Engineer: The problem is a helical surface where charged side chains lie among hydrophobic ones, so a binder has to cover the greasy parts without stranding a charge. The target is region 4 of Sigma-70 from Bacillota, and the binder is a 78-residue minibinder.

Target sequence: MTGEERKAKVHWLMRYRIAENRIERMKAEQERWRQRATSITQRPTYFQYRGKSDQEKMTKEERRRNAMAPVIIRGGRGLSMEDIVAEIEALDHDIQDMVDRALQLRRDIGQAIKALADDREQLVLYYKYCDGLYLEEICVKMGYSYQHLCRIHNRALISLKMSNDE

Starting binder: SVRRRARKVERAILDGLDEDGIELDMRLDELLDRAPDSPLVQELVRRVRKLYKTDKRELRRFVRRQVERIVEAFADDD

Backbone model:
Amino acid sequence: MTGEERKAKVHWLMRYRIAENRIERMKAEQERWRQRATSITQRPTYFQYRGKSDQEKMTKEERRRNAMAPVIIRGGRGLSMEDIVAEIEALDHDIQDMVDRALQLRRDIGQAIKALADDREQLVLYYKYCDGLYLEEICVKMGYSYQHLCRIHNRALISLKMSNDE
Amino acid sequence: SVRRRARKVERAILDGLDEDGIELDMRLDELLDRAPDSPLVQELVRRVRKLYKTDKRELRRFVRRQVERIVEAFADDD
């Protein structure tokens, strides 16, 4: 098996983990938009710190935290609550689409893994590409040395037949 | 040369620290595949994955420090 063929099979198998990581990133972005919405509705316009200006009474760490807080620019060029809600809803739709794709990828990859004749090869590919374990974690689970696990993984890749969908 | 190879490994690891970590995982697997019985490679991979999970900034410093050590040790090879 050429190095290019091996790389193609690894990329094909990684499609599920790539989809899962994209879902995680989209969910993190959606949470940042929710925090922007919360900041608009819950950020006080009055001092939280006992009478004086907020800056005069805050510790150095509190000032750093406030400077890092989301700021929504008001006016003709800023973000409205409607804009923020629309972005949250758009991300929710995109997340659901990617979840559906990830489920299909996991089924396709799982079918290709099940076609391998060797049970150890199946288990190694399943742990690595479906469960997302690193090779060293798989070594611990199966009681193998790195050398032995790498050999099984390479044999599994040689035997793997990628599905013929586009 | 050892120095050139060290800087290539540095770039590969640091480029793989992008948001999803998939490229890093693939690069570390390639290192293990080339030298699966090397305790040094096994320990390097283990340290890199652990730091990636906990502190990506510290990971960048760790990788740069290891490469600097190698470059200094072979400073007369260039």

Analyst: All structures and outcomes here are computed, not measured in a lab. The starting design has no reliably predicted position on the target. It is our initial running best, and each mutant is made from the running best and compared with it.

Engineer: Does Ile22→Pro, in the binder's second helix, push predicted affinity up or down?

Analyst: Neither direction, it seems. The model cannot place the binder confidently with either residue, so this says little about what the position needs. Ile22 stays.

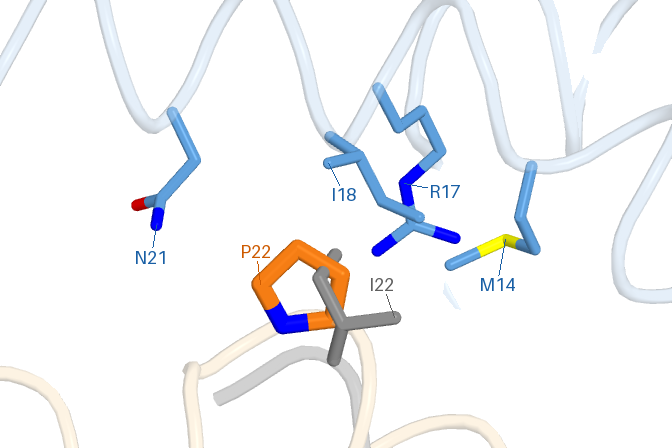
Binder Ile22→Pro near target Met14, Arg17, Ile18 and Asn21, with the old side chain gray, the new one orange and target residues blue. The close-ups each come from a single predicted structure, whose polar contacts are dashed; a bond that most other predictions lack is treated as absent in the text.

Engineer: Does Leu32→Asn, in the same helix, hurt predicted binding?

Analyst: Yes, it hurts in the prediction. Neither version docks convincingly, so no contact explains it. Asparagine is more polar and a poorer helix former than leucine, and either property might matter. We keep Leu32.

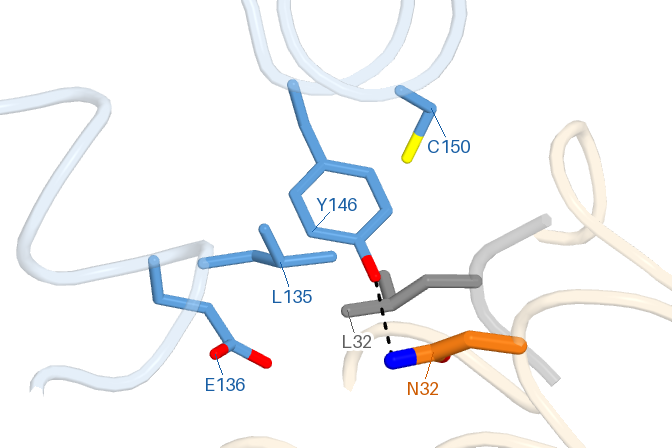
Binder Leu32→Asn near target Leu135, Glu136, Tyr146 and Cys150.

Engineer: Next door, does Asp33→Phe weaken or strengthen the modelled grip?

Analyst: It strengthens the modelled grip greatly. With aspartate there is no dependable pose, whereas Phe33 settles against the target's Leu135, Cys150 and His153. An aromatic ring probably suits this largely nonpolar patch better than a small carboxylate, which is costly to strip of water. This mutant becomes the running best.

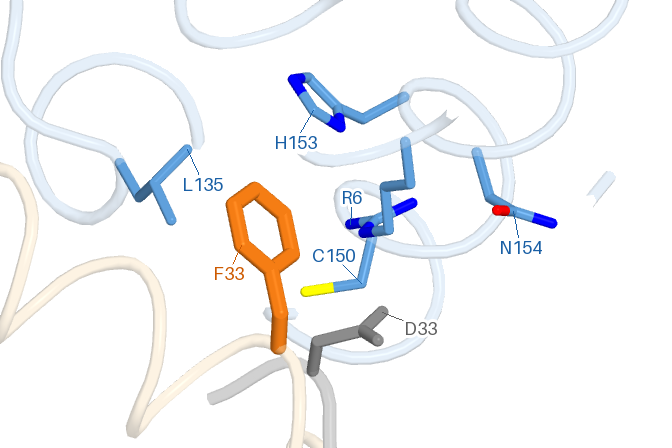
Binder Asp33→Phe with target Arg6, Leu135, Cys150, His153 and Asn154.

Engineer: Is Leu44→Phe, in the third helix, expected to make the binder stick better?

Analyst: No, predicted binding stays roughly where it was. Neither side chain makes lasting contact with the target, so the ring apparently has nothing there to cover. Leu44 remains.

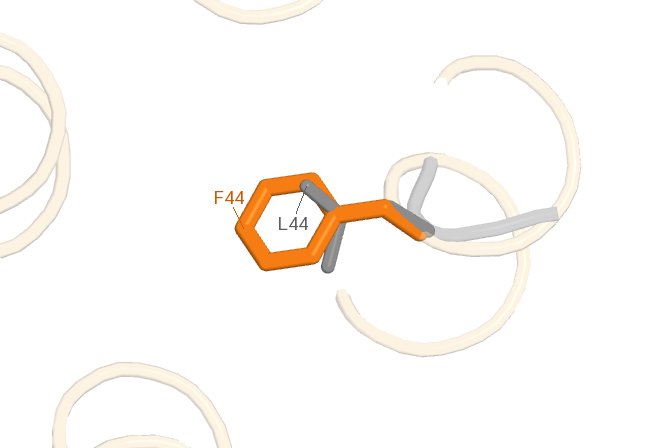
Binder Leu44→Phe, with no target residue close enough to draw.

Engineer: Which way does Arg46→Asn, also in the third helix, move computed affinity?

Analyst: Neither way to speak of. Arg46 rests against the target's Glu136, while Asn46 gives that up and hydrogen-bonds to the target's Tyr146. One contact may simply compensate for the other, and the running best is unchanged.

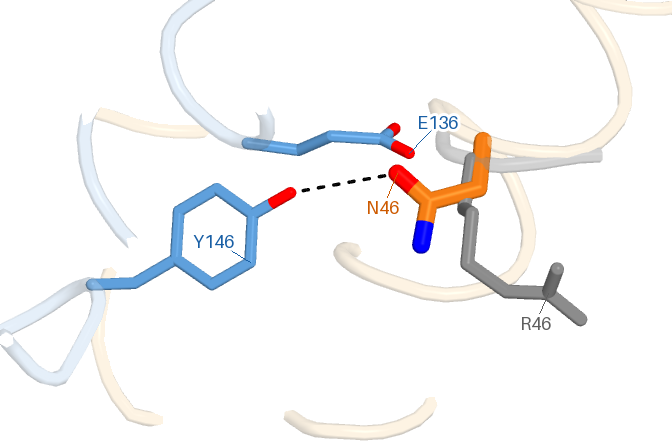
Binder Arg46→Asn with target Glu136 and Tyr146.

Engineer: Does reversing that charge with Arg46→Glu hurt modelled binding?

Analyst: No, it is essentially unchanged in the model. Glu46 still lies against the target's Glu136 and adds a hydrogen bond to Tyr146. Since positive, neutral and negative residues fare alike, charge attraction to Glu136 seems to count for little. Arg46 stays.

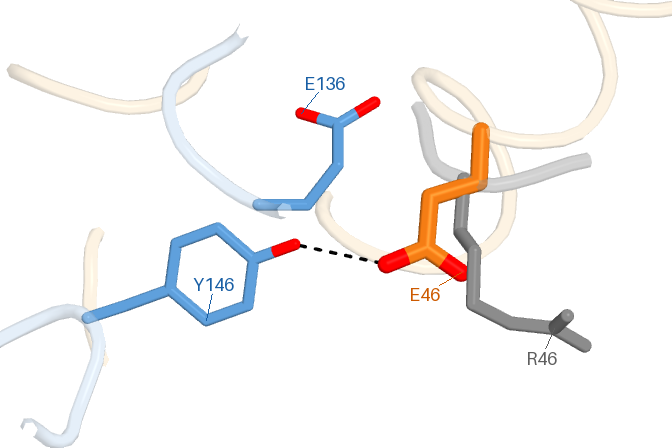
Binder Arg46→Glu with target Glu136 and Tyr146.

Engineer: Back in the second helix, does Asp25→Tyr loosen or tighten the predicted hold?

Analyst: It loosens the predicted hold. Asp25 forms salt bridges with the target's Arg17 and Lys128 and touches Tyr134. Tyrosine keeps only the Tyr134 contact, although the binder's Phe33 now reaches Lys128. A neutral ring cannot balance those positive charges, which likely explains the loss. We keep Asp25.

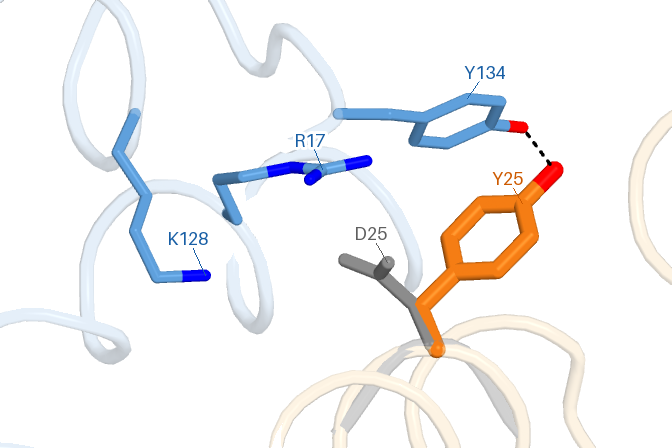
Binder Asp25→Tyr with target Arg17, Lys128 and Tyr134.

Engineer: Does Phe33→Met improve binding in the model?

Analyst: No, it makes predicted binding worse. Methionine meets the same target residues as phenylalanine, Leu135, Cys150 and His153, so the list of partners does not explain the difference. A flat, rigid ring may cover them better than a flexible chain. Phe33 stays.

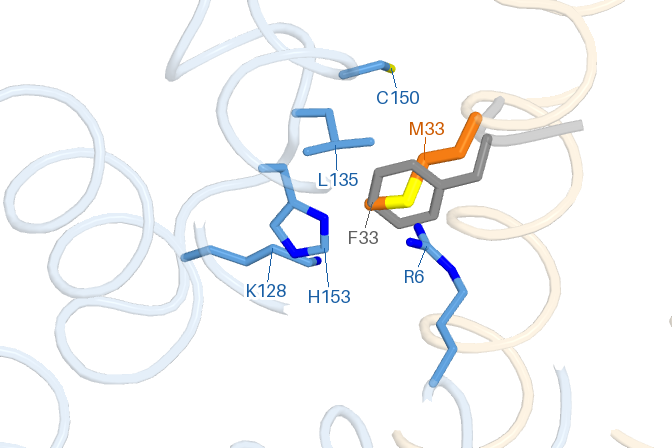
Binder Phe33→Met with target Arg6, Lys128, Leu135, Cys150 and His153.

Engineer: Does Asp37→Ser, in the loop after the second helix, send expected affinity up or down?

Analyst: Neither, by the look of it. Asp37 leans on the target's Gln147, and the shorter serine only grazes it. That contact appears to contribute little, and the substitution is not carried forward.

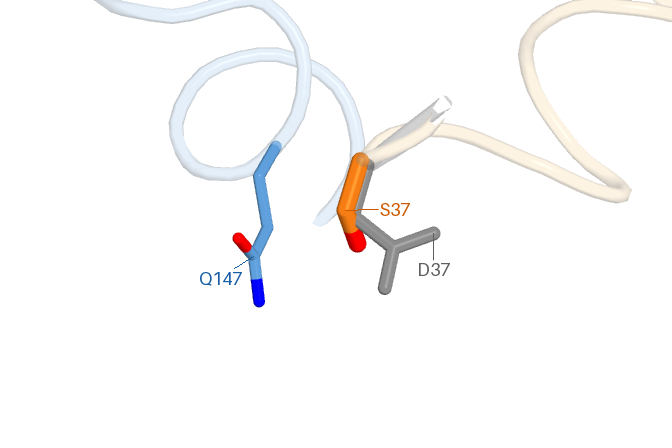
Binder Asp37→Ser with target Gln147.

Engineer: Is Arg49→Pro, within the third helix, predicted to harm binding?

Analyst: No, it is predicted to help, and this mutant becomes the running best. Both residues sit against the target's Tyr134, and the contact changes lie along the binder's second helix. Met26 gains the target's Val10. Asp29 trades a salt bridge with Lys128 for one with Arg6 and adds a hydrogen bond to His153. Both Asp29 and Phe33 leave Leu135.

Engineer: How could a proline do that from another helix?

Analyst: Proline lacks a backbone NH and often bends a helix, and it is much more compact than arginine. Either feature could let the binder seat itself differently, though that is an inference.

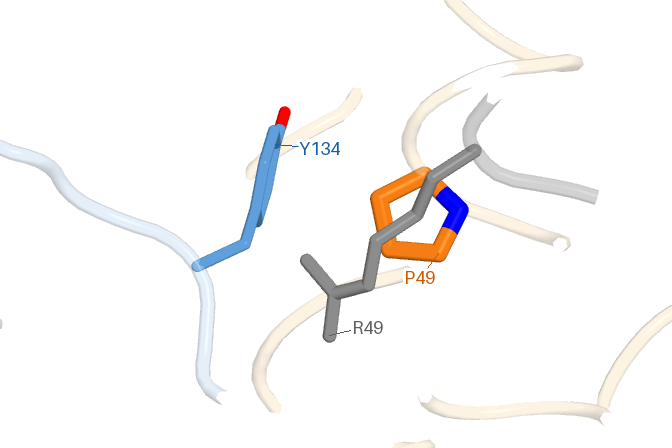
Binder Arg49→Pro with target Tyr134.

Engineer: Does Met26→Val, in the second helix, weaken or strengthen the computed grip?

Analyst: It weakens the computed grip. Met26 spans the target's Val10, His11 and Met14, but valine misses Met14. Elsewhere, the binder's Ile22 loses Asn21, Phe33 loses Cys150, and Asp25 shifts from Tyr134 to Met14. A new salt bridge from the binder's Lys50 to Glu136 does not make up the difference. The patch probably needs methionine's reach, so Met26 stays.

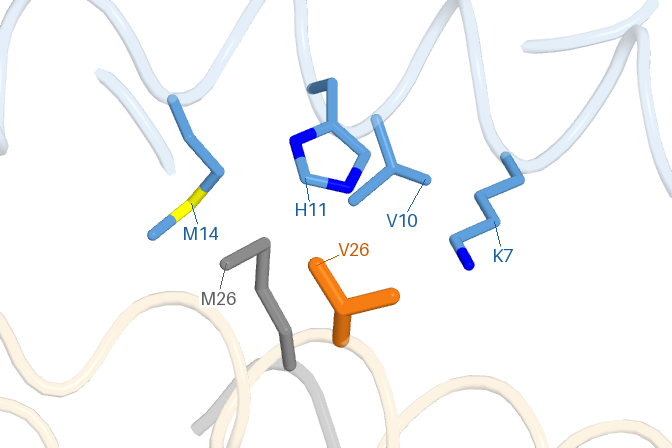
Binder Met26→Val with target Lys7, Val10, His11 and Met14.

Engineer: One turn along, should Asp29→Gln make the modelled binder stick better?

Analyst: No, predicted binding is far worse. Asp29 has its salt bridge to the target's Arg6 and its hydrogen bond to His153, whereas with glutamine the model no longer finds a trustworthy pose. Glutamine can hydrogen-bond, but it is longer and uncharged, which suggests that the charge, the short reach or both are needed. We keep Asp29.

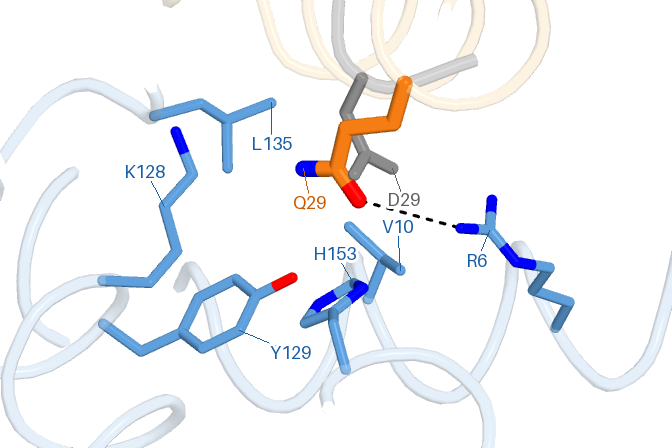
Binder Asp29→Gln with target Arg6, Val10, Lys128, Tyr129, Leu135 and His153.

Engineer: Does Val71→Ala, in the fourth helix, raise or lower predicted affinity?

Analyst: It raises predicted affinity, although neither residue has a persistent target contact. The binder's Asp20 gains contact with the target's Asn21, while Pro36 comes away from Gln147 and Asp37 loses a hydrogen bond to it. Alanine favors helices more than valine does and might adjust the binder's own packing, but the contacts give no clear cause. This mutant is the new running best.

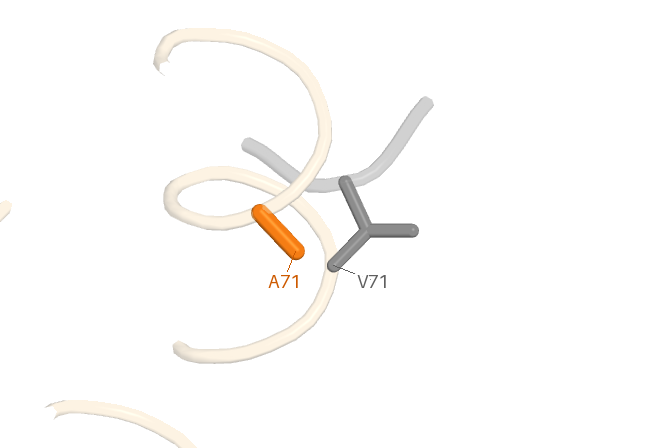
Binder Val71→Ala, with the old binder laid onto the new pose and no target residue close enough to draw.

Engineer: With Ala71 in place, does Pro49→Arg hurt computed binding?

Analyst: Yes, the predicted loss is large. Arginine still touches the target's Tyr134, but the second helix slips back toward its earlier contacts. The binder's Asp29 returns from Arg6 to Lys128, and Leu32 and Phe33 meet Leu135. Met26 loses Val10, and Ile22 loses Ile18. This supports the idea that Pro49 acts through the seating of the binder, and we keep it.

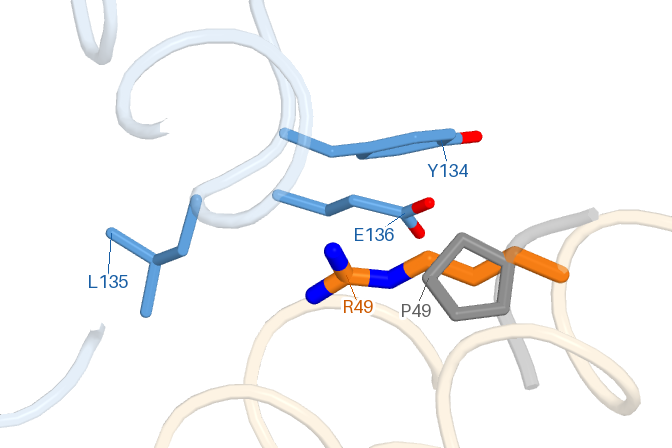
Binder Pro49→Arg with target Tyr134, Leu135 and Glu136.

Engineer: Does Arg46→Trp make the predicted grip weaker or stronger?

Analyst: Much weaker, the model says. Arg46 lies against the target's Glu136, and with tryptophan the whole placement becomes uncertain. Asparagine and glutamate are tolerated here, albeit in an earlier running best, so a bulky, rigid ring at a polar spot is a likelier culprit than the lost charge. Arg46 stays.

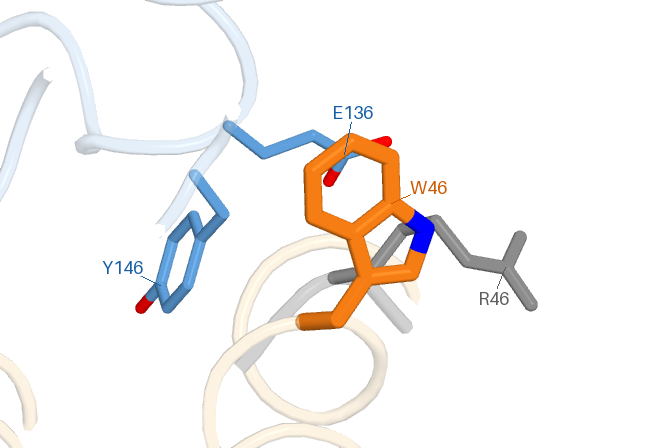
Binder Arg46→Trp with target Glu136 and Tyr146.

Engineer: Is Ala75→Glu, in the fourth helix, expected to improve binding?

Analyst: No, expected binding stays about level. Neither residue engages the target consistently, and the added charge may just face water. We keep Ala75.

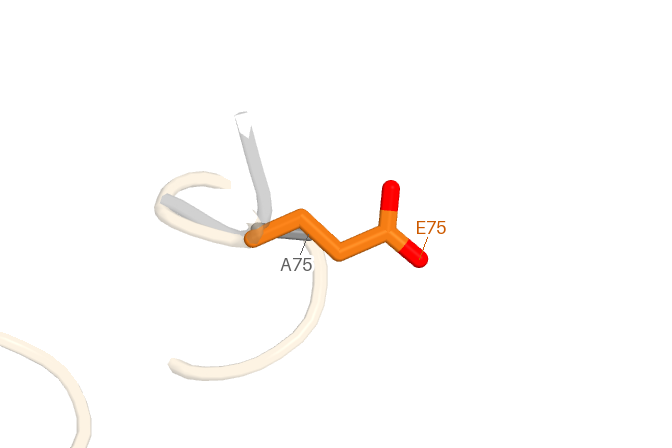
Binder Ala75→Glu, with no target residue close enough to draw.

Engineer: Does Ile22→Gln push modelled affinity up or down?

Analyst: Down, by a large predicted margin. Ile22 nestles against the target's Met14, Arg17 and Ile18, and glutamine keeps only Met14 and Ile18. The binder's Asp25 also loses its salt bridges to Arg17 and Lys128, and Met26 loses Val10, although Asp37 regains contact and a hydrogen bond with Gln147. Isoleucine's nonpolar bulk probably holds this end of the helix in place for its neighbors. The neutral result with proline is no contradiction, since that comparison has no reliable pose to lose. Ile22 stays.

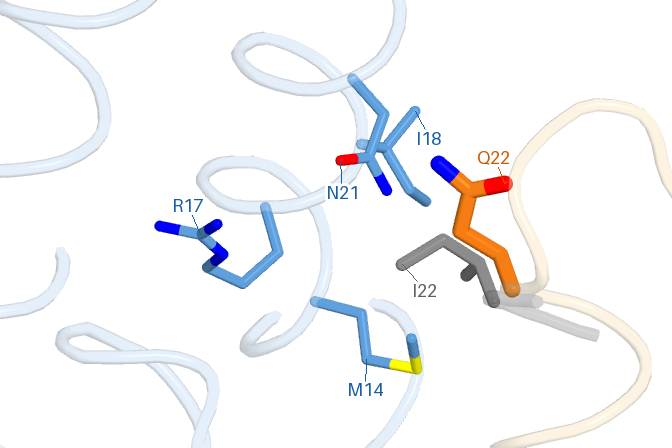
Binder Ile22→Gln with target Met14, Arg17, Ile18 and Asn21.

Engineer: Which design is best overall?

Analyst: The one carrying Asp33→Phe, Arg49→Pro and Val71→Ala. It is predicted to bind far better than the start, and its modelled interface is confident.

Final binder: SVRRRARKVERAILDGLDEDGIELDMRLDELLFRAPDSPLVQELVRRVPKLYKTDKRELRRFVRRQVERIAEAFADDD

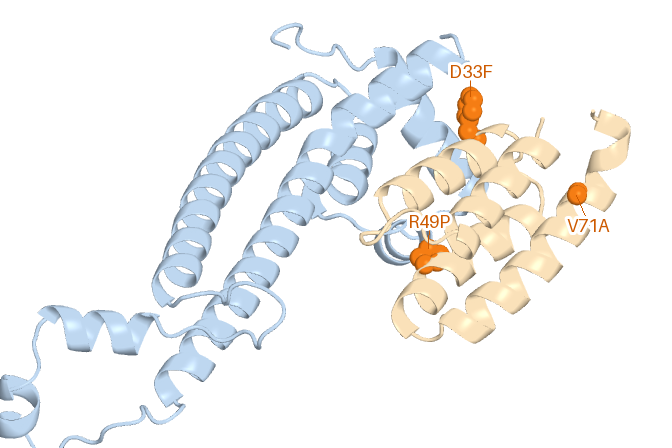
The whole final complex, with the target pale blue, the binder pale orange and the side chains that differ from the start as orange spheres.

Engineer: So what does this target want from a binder?

Analyst: The predictions favor a second helix that interleaves hydrophobic and acidic side chains. Position 22 suits a nonpolar residue like isoleucine against the target's Met14, Arg17 and Ile18, and position 26 a long one like methionine across Val10, His11 and Met14. Aspartate at 25 pairs with Arg17 and Lys128, and aspartate at 29 with Arg6 and His153. Position 33 favors phenylalanine, which in the final pose lies against Arg6 and Asn154.

In the third helix, the predictions favor proline over arginine at 49, beside the target's Tyr134, while position 46 accepts polar residues of either charge or none. Away from the interface, alanine is preferred to valine at 71. Other modelled contacts have little or no testing behind them: the binder's Asp20 with Asn21 and Arg25, Leu32 and Gln42 with Tyr146, Val45 with Leu135 and Tyr146, Pro36 with Cys150, and Lys53 with Tyr134.

The substitutions tried at 37, 44 and 75 make little predicted difference. The predictions argue against giving up the aspartates at 25 and 29, putting polar amides at 22 or 32, shortening 26, removing the ring at 33, or placing tryptophan at 46.